The target is a metallo-beta-lactamase domain-containing protein from the Terrabacteria group.

Target sequence: MANELSGNVKPIAPGDRIEAAGIKIEAVPAYNTVESRLEAHPQRNRWVGYVLELGGRTYYHAGDTDHLPELERLRSEVAFVPIGGTFTMDADEAAGLVKKISPKVAVPMHYGFVVGSKTDAQRFKKAARPVEVAILTPTNAFKQ

Starting nanobody, numbered sequentially along the chain: EVQLVESGGGLVQAGGSLRLSCVASGIDISNNLLAWYRQPPGNERDWVATIIGSLTLYADSVKGRFTVSRDNAKNTLYLQMNSLEPEDTATYYCWDLNNNIWGQGTLVTVSS

Folding the sequences together gives this model.
């Protein structure tokens, strides 16, 4: 039944809530508002970040987004936020968002690790104080 | 056509290993929330693992034995299953949440 119905269901969009056997997922907006990068992630595309709840622990994965006012109400134990700067928030902007969310741990993401240096991640860590920051290497993933 | 196709299932003795693959066609699964589920014979579909970017999450029953990963260049999701137990016997499905598409499944049978 499920494989015969692929393509009949709409893609996930901001505001959608899904509970799938053991995991709860809320889709939240992810888009840019800063003029110089608006077209990298326009609001009209309805792209999403995710709030995941599993085993009493919550995770926010921002996707590609600027600091949106509606994101400031989110609460999570772990928050993954972009710090790349060119197409998303830079380190200082992302620090501003994580201070509003106040996670136990913030994880800077992105392929900015390859292009951006550990300098960008260290700048984010300094700017995000007192929020704890975990800087991941390219060869690992954050495990629960 | 848009589809996910699992492969790599089969019969394996307890303690053995298998690697499952889920190849996407007609969609790009980079940056999507992807998951593995399994359905034991006569039972409901259970969550196994989820991956988003660098975030991986696992059901307690598989932590430390299973590893989810993806290769964006090959548009493929993987599940490495080690230290398999008879209770891991199930049909394994991959899921792309963003497009809400399921694969057809691949059967894993773990014998004592």
């Amino acid at each position: 039944m499920a494989n015969e119905l692929s393509g009949n269901v709409k893609p996930i969009a901001p505001g959608d809530r899904i509970e799938a056997a053991g995991i709860k997922i809320e889709a939240v907006p992810a888009y840019n508002t800063v003029e110089s990068r608006l077209e990298a992630h326009p609001q009209r595309n309805r792209w999403v970040g995710y709030v995941l709840e599993l085993g009493g622990r919550t995770y926010y994965h921002a996707g590609d987004t600027d600091h949106l006012p509606e994101l400031e109400r989110l609460r999570s134990e772990v928050a993954f936020v972009p710090i790349g700067g060119t197409f998303t928030m830079d380190a200082d902007e992302a620090a501003g968002l994580v201070k509003k969310i106040s996670p136990k741990v913030a994880v800077p993401m992105h392929y900015g690790f390859v292009v951006g240096s550990k300098t960008d991640a260290q700048r984010f860590k300094k700017a995000a104080r007192p929020v704890e920051v975990a800087i991941l290497t390219p060869t690992n993933a954050f495990k629960q | 056509e848009v589809q996910l196709v699992e492969s790599g299932g089969g019969l394996v003795q307890a303690g053995g290993s298998l690697r499952l693959s889920c190849v996407a066609s007609g969609i790009d699964i980079s940056n999507n929330l992807l998951a593995w589920y399994r359905q034991p014979p006569g039972n409901e579909r259970d969550w196994v693992a989820t991956i988003i970017g660098s975030l991986t999450l696992y059901a307690d029953s598989v932590k430390g034995r299973f590893t989810v990963s993806r290769d964006n260049a090959k548009n493929t999701l993987y599940l490495q299953m080690n230290s398999l137990e008879p209770e891991d016997t199930a049909t394994y499905y991959c899921w792309d949440l963003n497009n809400n598409i399921w694969g057809q499944g691949t059967l894993v049978t773990v014998s004592s």

The structures and binding effects described here are plausible, but all are computed rather than measured.

## Proline at 54

What does S54->P do in the binder's CDR2, where serine only grazes target F80 and L136? Predicted binding is reduced. The proline rests against target F80 and forms a backbone hydrogen bond with F142, but binder W95 loses target A20, which may offset the gain.

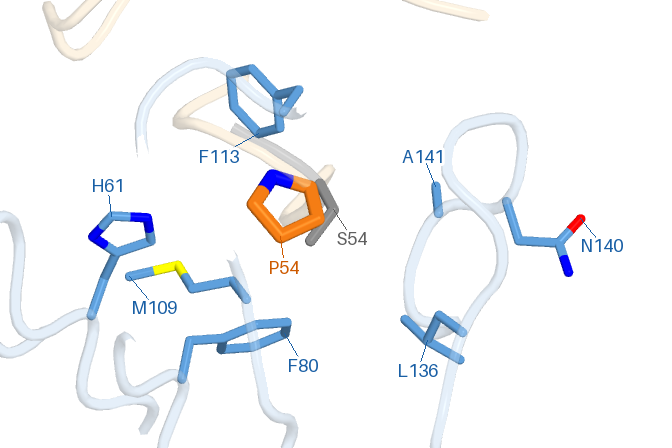
S54->P near target F80, M109 and L136, with the old side chain gray, the new one orange and target residues blue. Dashes in these pictures mark polar contacts in a single prediction; the text counts only contacts that most of the models share.

## Serine at 33, tryptophan at 55

Binder L33 lies against target Y50, and binder L55 against Y59 and F80. What happens with L33->S and L55->W together? Predicted binding is greatly reduced, and no reliable binding position emerges. Lost hydrophobic contact, added bulk or both could be responsible.

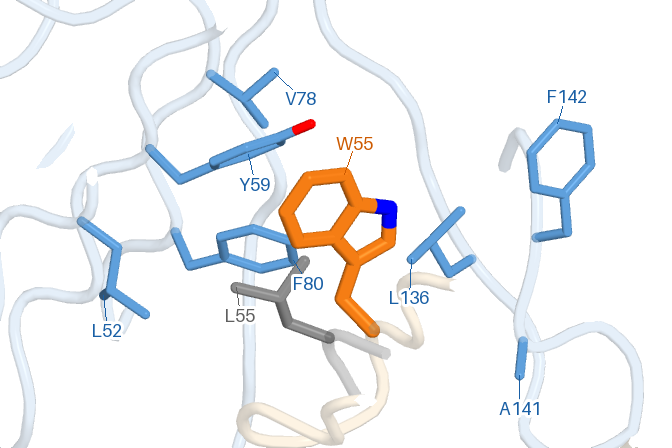
L55->W beside target Y59, F80 and F142.

## Charges at 31 and 98

How does the binder respond to N31->D plus N98->R? Its N31 brushes target Y50, while N98 hydrogen-bonds to Y50 and meets target I12 through both packing and a backbone hydrogen bond.

The variant has reduced predicted binding and a shifted pose. D31 only skims target H61. R98 keeps the backbone bond to I12 and bonds to Y50 through its own backbone, but loses the I12 packing. Compact asparagine may fit better, though either mutation could be at fault.

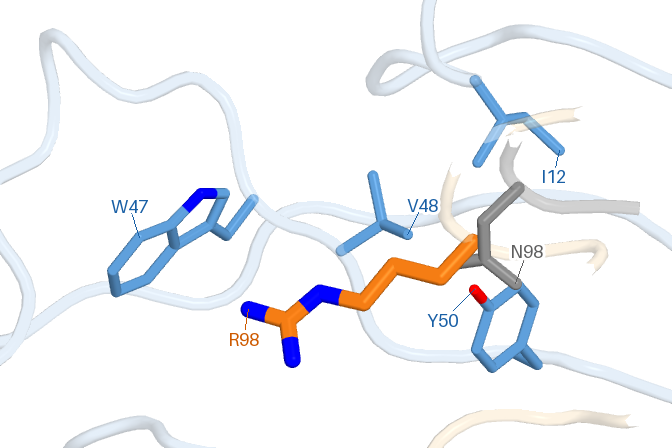
N98->R near target I12, V48 and Y50.

## Proline at 54, phenylalanine at 97

What if S54->P comes with L97->F in CDR3? Binder S54 makes little contact, whereas L97 sits against target I12, I18 and I25.

Predicted binding is improved, and this variant becomes the parent sequence. P54 meets target F80 and M109, while F97 keeps the isoleucines and adds target A27 and Y50. Since proline alone was unfavorable, the gain probably comes from the aromatic ring filling this hydrophobic patch more fully.

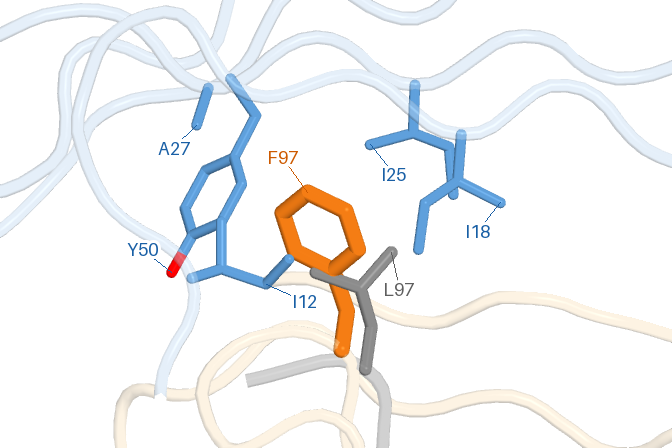
L97->F among target I12, I18, I25, A27 and Y50.

## Hydroxyls at 55 and 97

Binder L55 contacts target Y59 and F80, and binder F97 covers the isoleucine patch. What comes of L55->S with F97->Y? Predicted binding is sharply reduced. The pose shifts, with S55 hydrogen-bonding to target H61 but losing Y59, and Y97 bonding to the target's I25 backbone but losing A27. The new bonds may not repay the cost of burying polar groups and giving up packing.

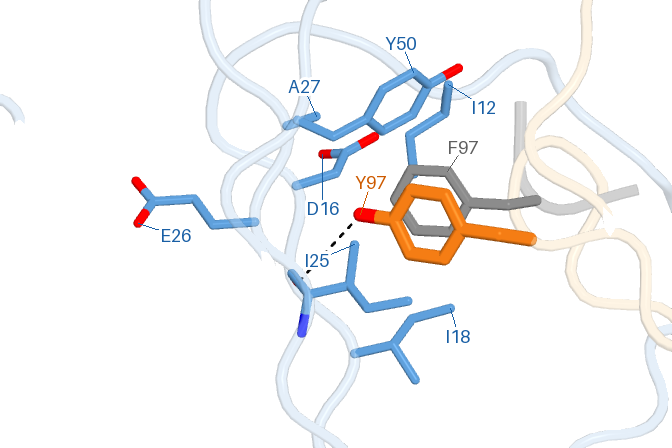
F97->Y near target I25, A27 and Y50.

## Proline at 33, tryptophan at 97

In the parent sequence, L33 touches target I25, Y50 and L52, sharing I25 and Y50 with binder F97. How do L33->P and F97->W fare? Together they leave predicted binding much reduced, with no dependable model of the complex. Proline could distort CDR1 and tryptophan could overfill the patch, but their effects cannot be separated.

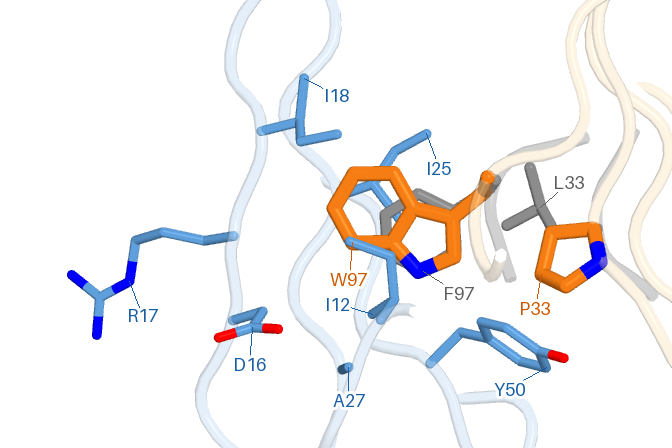
F97->W and L33->P overlaid on the parent's pose, near target I12, I18, I25 and Y50.

## Isoleucine at 95

What follows from W95->I, which replaces a binder ring lying against target I18 and I25? Predicted binding is strongly reduced. Isoleucine finds no lasting contact, the pose moves, and binder F97 loses target I12. Being hydrophobic seems insufficient here without tryptophan's reach and broad surface.

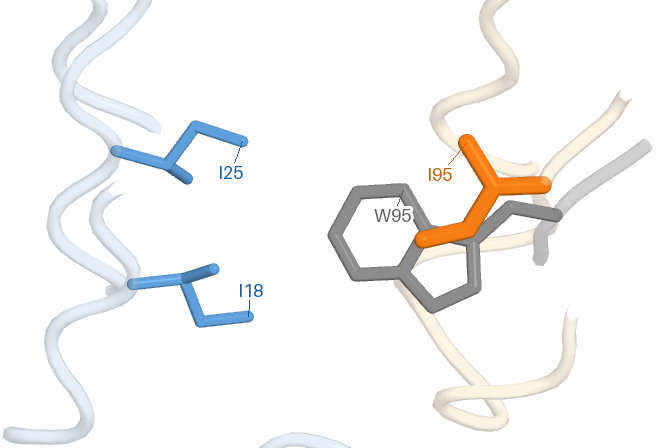
W95->I beside target I18 and I25.

## Threonine at 54, leucine at 97

Binder P54 rests on target F80 and M109, while F97 spans the patch from target I12 to Y50. Where do P54->T and F97->L lead? Relative to the parent sequence, predicted binding is reduced. T54 scarcely reaches target F80 and F142, and L97 loses A27. Looser packing at either site could explain the drop.

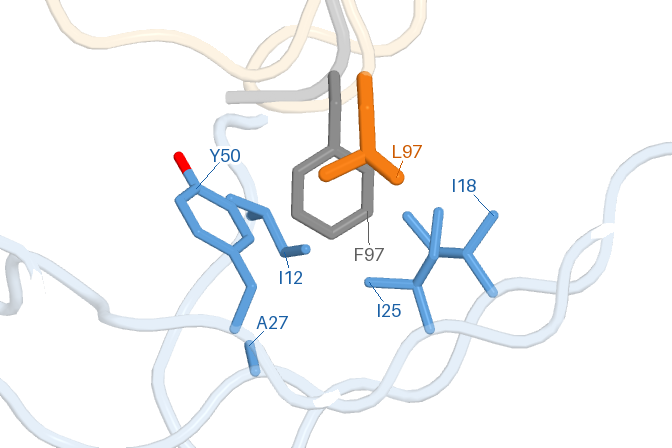
F97->L among target I12, I18, I25, A27 and Y50.

## Arginine at 33

How does L33->R work out, where the binder's leucine nestles against target I25, Y50 and L52? Predicted binding is greatly reduced, and the nanobody cannot be placed with confidence. A long, positively charged side chain probably suits this largely nonpolar surface poorly.

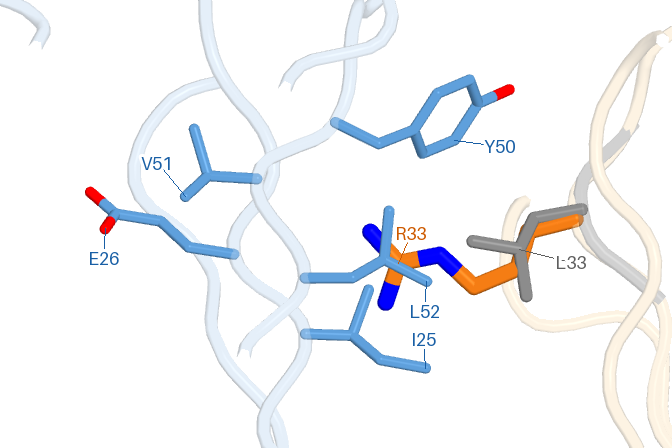
L33->R overlaid on the parent's pose, near target I25, Y50 and L52.

## Glutamate at 33

And what about L33->E, which offers the same target residues a negative charge in place of leucine? Again predicted binding is severely reduced, with no trustworthy pose. As both signs fare badly, the likely problem is the cost of stripping water from a charge to bury it.

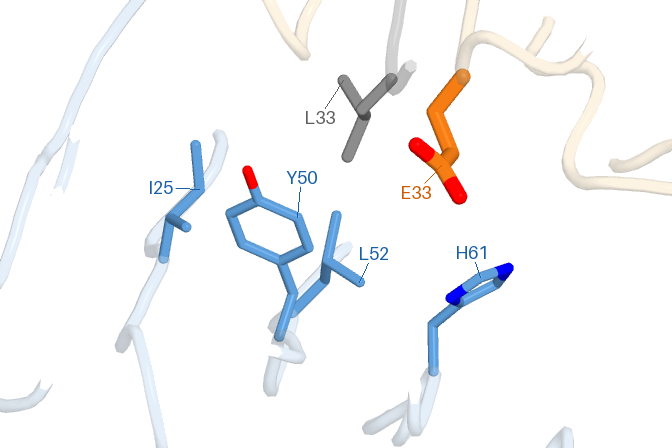
L33->E near target I25, Y50, L52 and H61.

## Phenylalanine at 52

The binder's I52 leans on target Y50 and H61. What is the effect of I52->F? The mutation leaves predicted binding heavily reduced. The ring keeps H61 but trades Y50 for target L52, while binder L33 loses L52 and binder F97 loses A27. This suggests that the larger side chain crowds its neighbors out of their contacts.

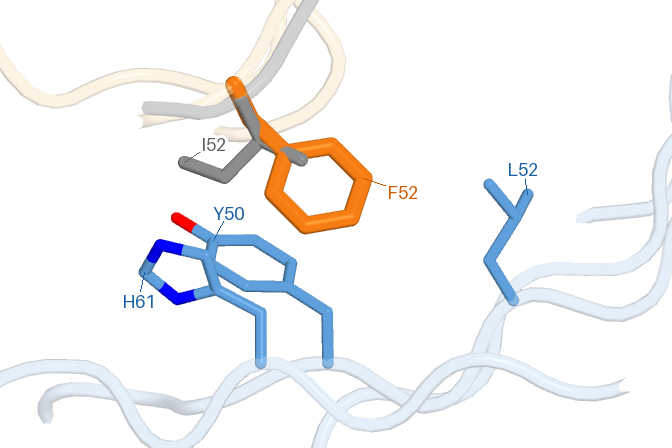
I52->F beside target Y50, L52 and H61.

## Asparagine at 28

Does D28->N matter, given that this CDR1 aspartate has no stable contact with the target? Predicted binding is improved, and the mutation joins the parent sequence. N28 makes no stable contact either. Elsewhere, binder L55 gains target F142, N99 gains V9, and N100 moves from V9 to I18. Removing a charge may help, but the contacts offer no direct explanation.

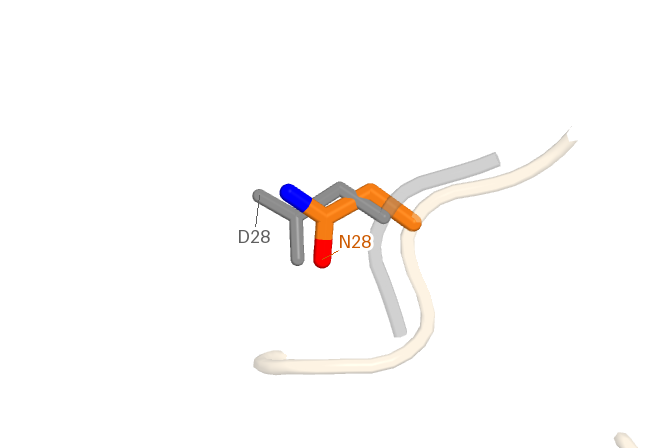
D28->N, with no target residue close enough to draw.

## Tryptophan at 57

What happens with L57->W, at a binder leucine that touches target Y59 and Q144? Predicted binding is greatly reduced. The nanobody adopts a different pose, with W57 hydrogen-bonding to the target's A21 backbone and lying against its I23, L52 and L54. The bulky ring may be unable to fit the original arrangement, so its new contacts come at a price.

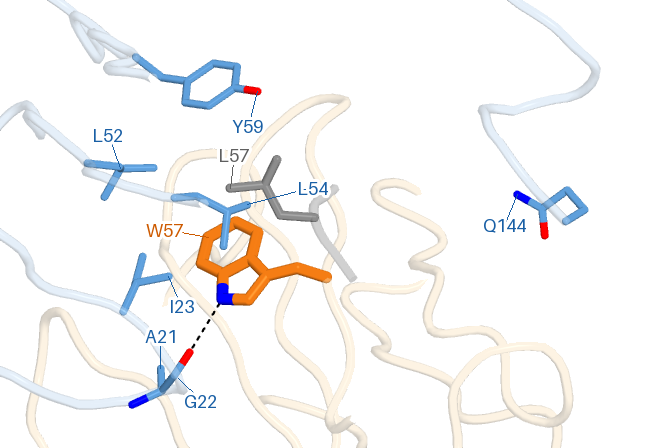
L57->W with target A21, I23, L52, L54 and Y59.

## Leucine at 50

Binder T50 in CDR2 only just reaches target I23 and L52. What does T50->L change? The variant shows improved predicted binding and becomes the parent sequence. L50 settles against target L52, although binder N31 loses a backbone hydrogen bond to target Y50. Replacing a short polar side chain with a longer nonpolar one plausibly closes a gap.

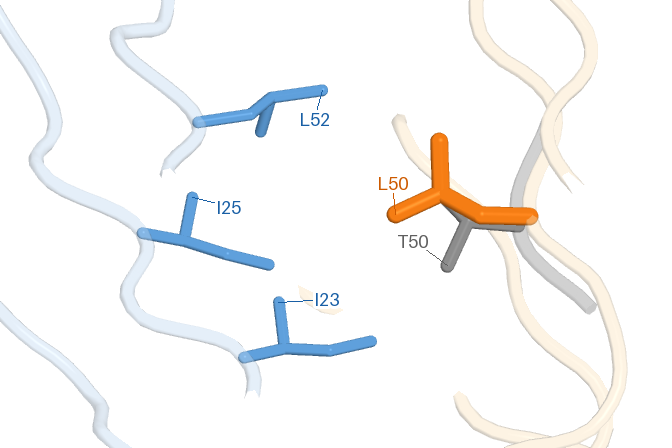
T50->L near target I23, I25 and L52.

## Phenylalanine at 33

How does L33->F compare with leucine's fit against target I25, Y50 and L52? Predicted binding is essentially unchanged, so the parent sequence keeps leucine. The ring contacts the same target residues. This position apparently tolerates extra size if the side chain stays hydrophobic, but gains little from it.

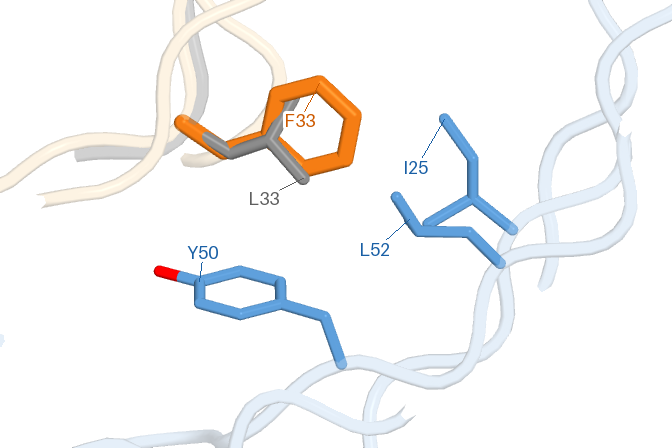
L33->F against target I25, Y50 and L52.

## Serine at 55

Binder L55 now sits among target Y59, F80 and F142. What does L55->S do on its own? Predicted binding is reduced. In a shifted pose, serine hydrogen-bonds to target H61 and still touches F80, but gives up Y59 and F142. This aromatic cluster seems to reward leucine's nonpolar surface more than a new hydrogen bond.

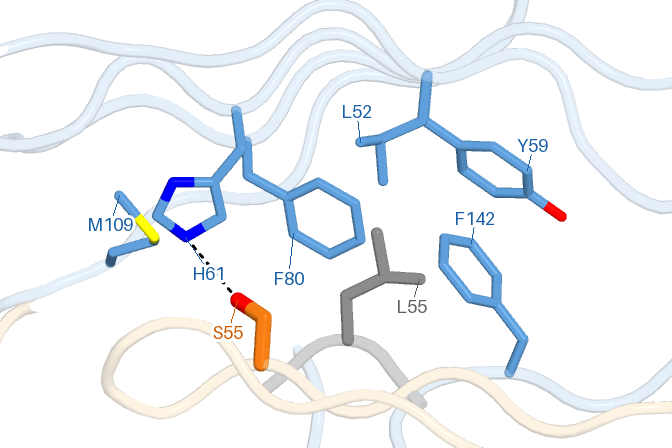
L55->S among target Y59, H61, F80 and F142.

## Leucine at 58, threonine at 101

What results from pairing Y58->L with I101->T? The binder's Y58 backbone hydrogen-bonds to target Q144, and its I101 contacts target N3 and V9.

With both mutations, predicted binding is reduced. L58 holds no steady contact, T101 merely brushes target N8, and binder V2 and N99 both lose V9. Contacts thin out at both ends of the target chain, and either loss could matter.

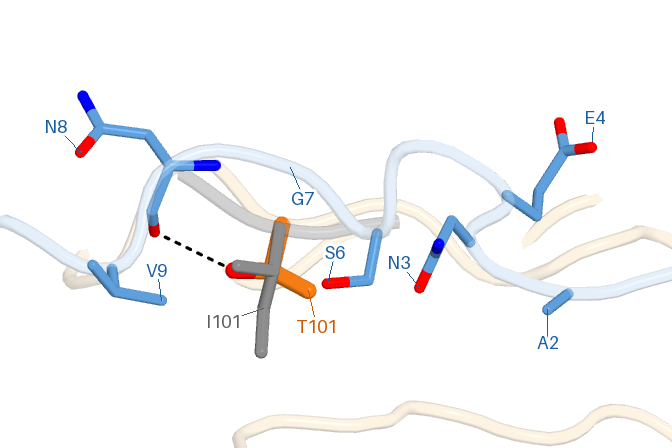
I101->T near target N3, N8 and V9.

## Aspartate at 99

What difference does N99->D make, where the binder's asparagine rests on target V9? The swap leaves predicted binding reduced. D99 has only glancing contact with target V9, K10 and P11, and binder Y37 loses its hydrogen bond to the target's A20 backbone. Since the two side chains are similar in shape, placing a charge beside nonpolar V9 is a plausible cause.

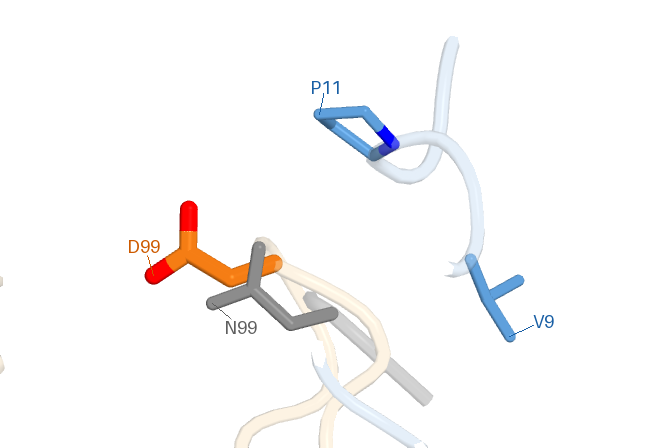
N99->D beside target V9 and P11.

## What the predictions favor

The best design carries D28->N, T50->L, S54->P and L97->F. Its predicted binding is greatly improved over the start, and its interface is modelled with confidence.

Final sequence: EVQLVESGGGLVQAGGSLRLSCVASGINISNNLLAWYRQPPGNERDWVALIIGPLTLYADSVKGRFTVSRDNAKNTLYLQMNSLEPEDTATYYCWDFNNNIWGQGTLVTVSS

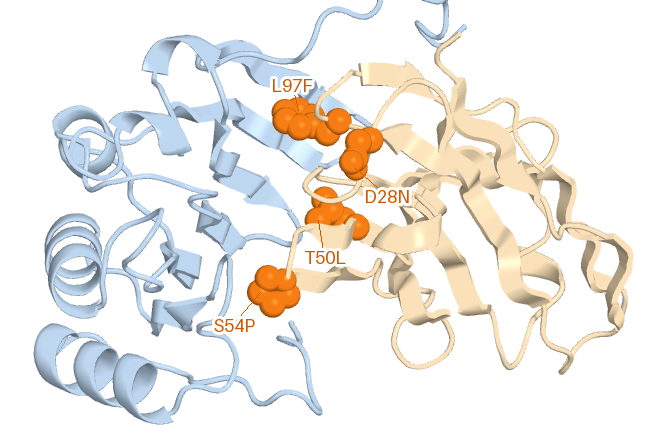
The final complex, with the target pale blue, the binder pale orange and side chains that differ from the start as orange spheres.

The predictions favor well-sized hydrophobic side chains over the target's strands. In the binder's CDR3, that means tryptophan at 95 and phenylalanine at 97, covering the patch around target I18 and I25. Nearby, they favor keeping N98, with its hydrogen bonds to target I12 and Y50, and neutral N99 and nonpolar I101 against target V9, though N98 and I101 were changed only in paired mutations.

Binder position 33 suits leucine or phenylalanine. CDR2 does best with aliphatic residues: L50 against target L52, I52 against target Y50 and H61, and L55 and L57 around target Y59. Away from the contacts, neutral asparagine is preferred to aspartate at binder position 28, while P54 is carried along without evidence that it helps alone.

The binder changes to avoid are charge at 33, aspartate at 99, bulky rings at 52 or 57, a smaller side chain at 95, and trading hydrophobic packing for a hydrogen bond at 55.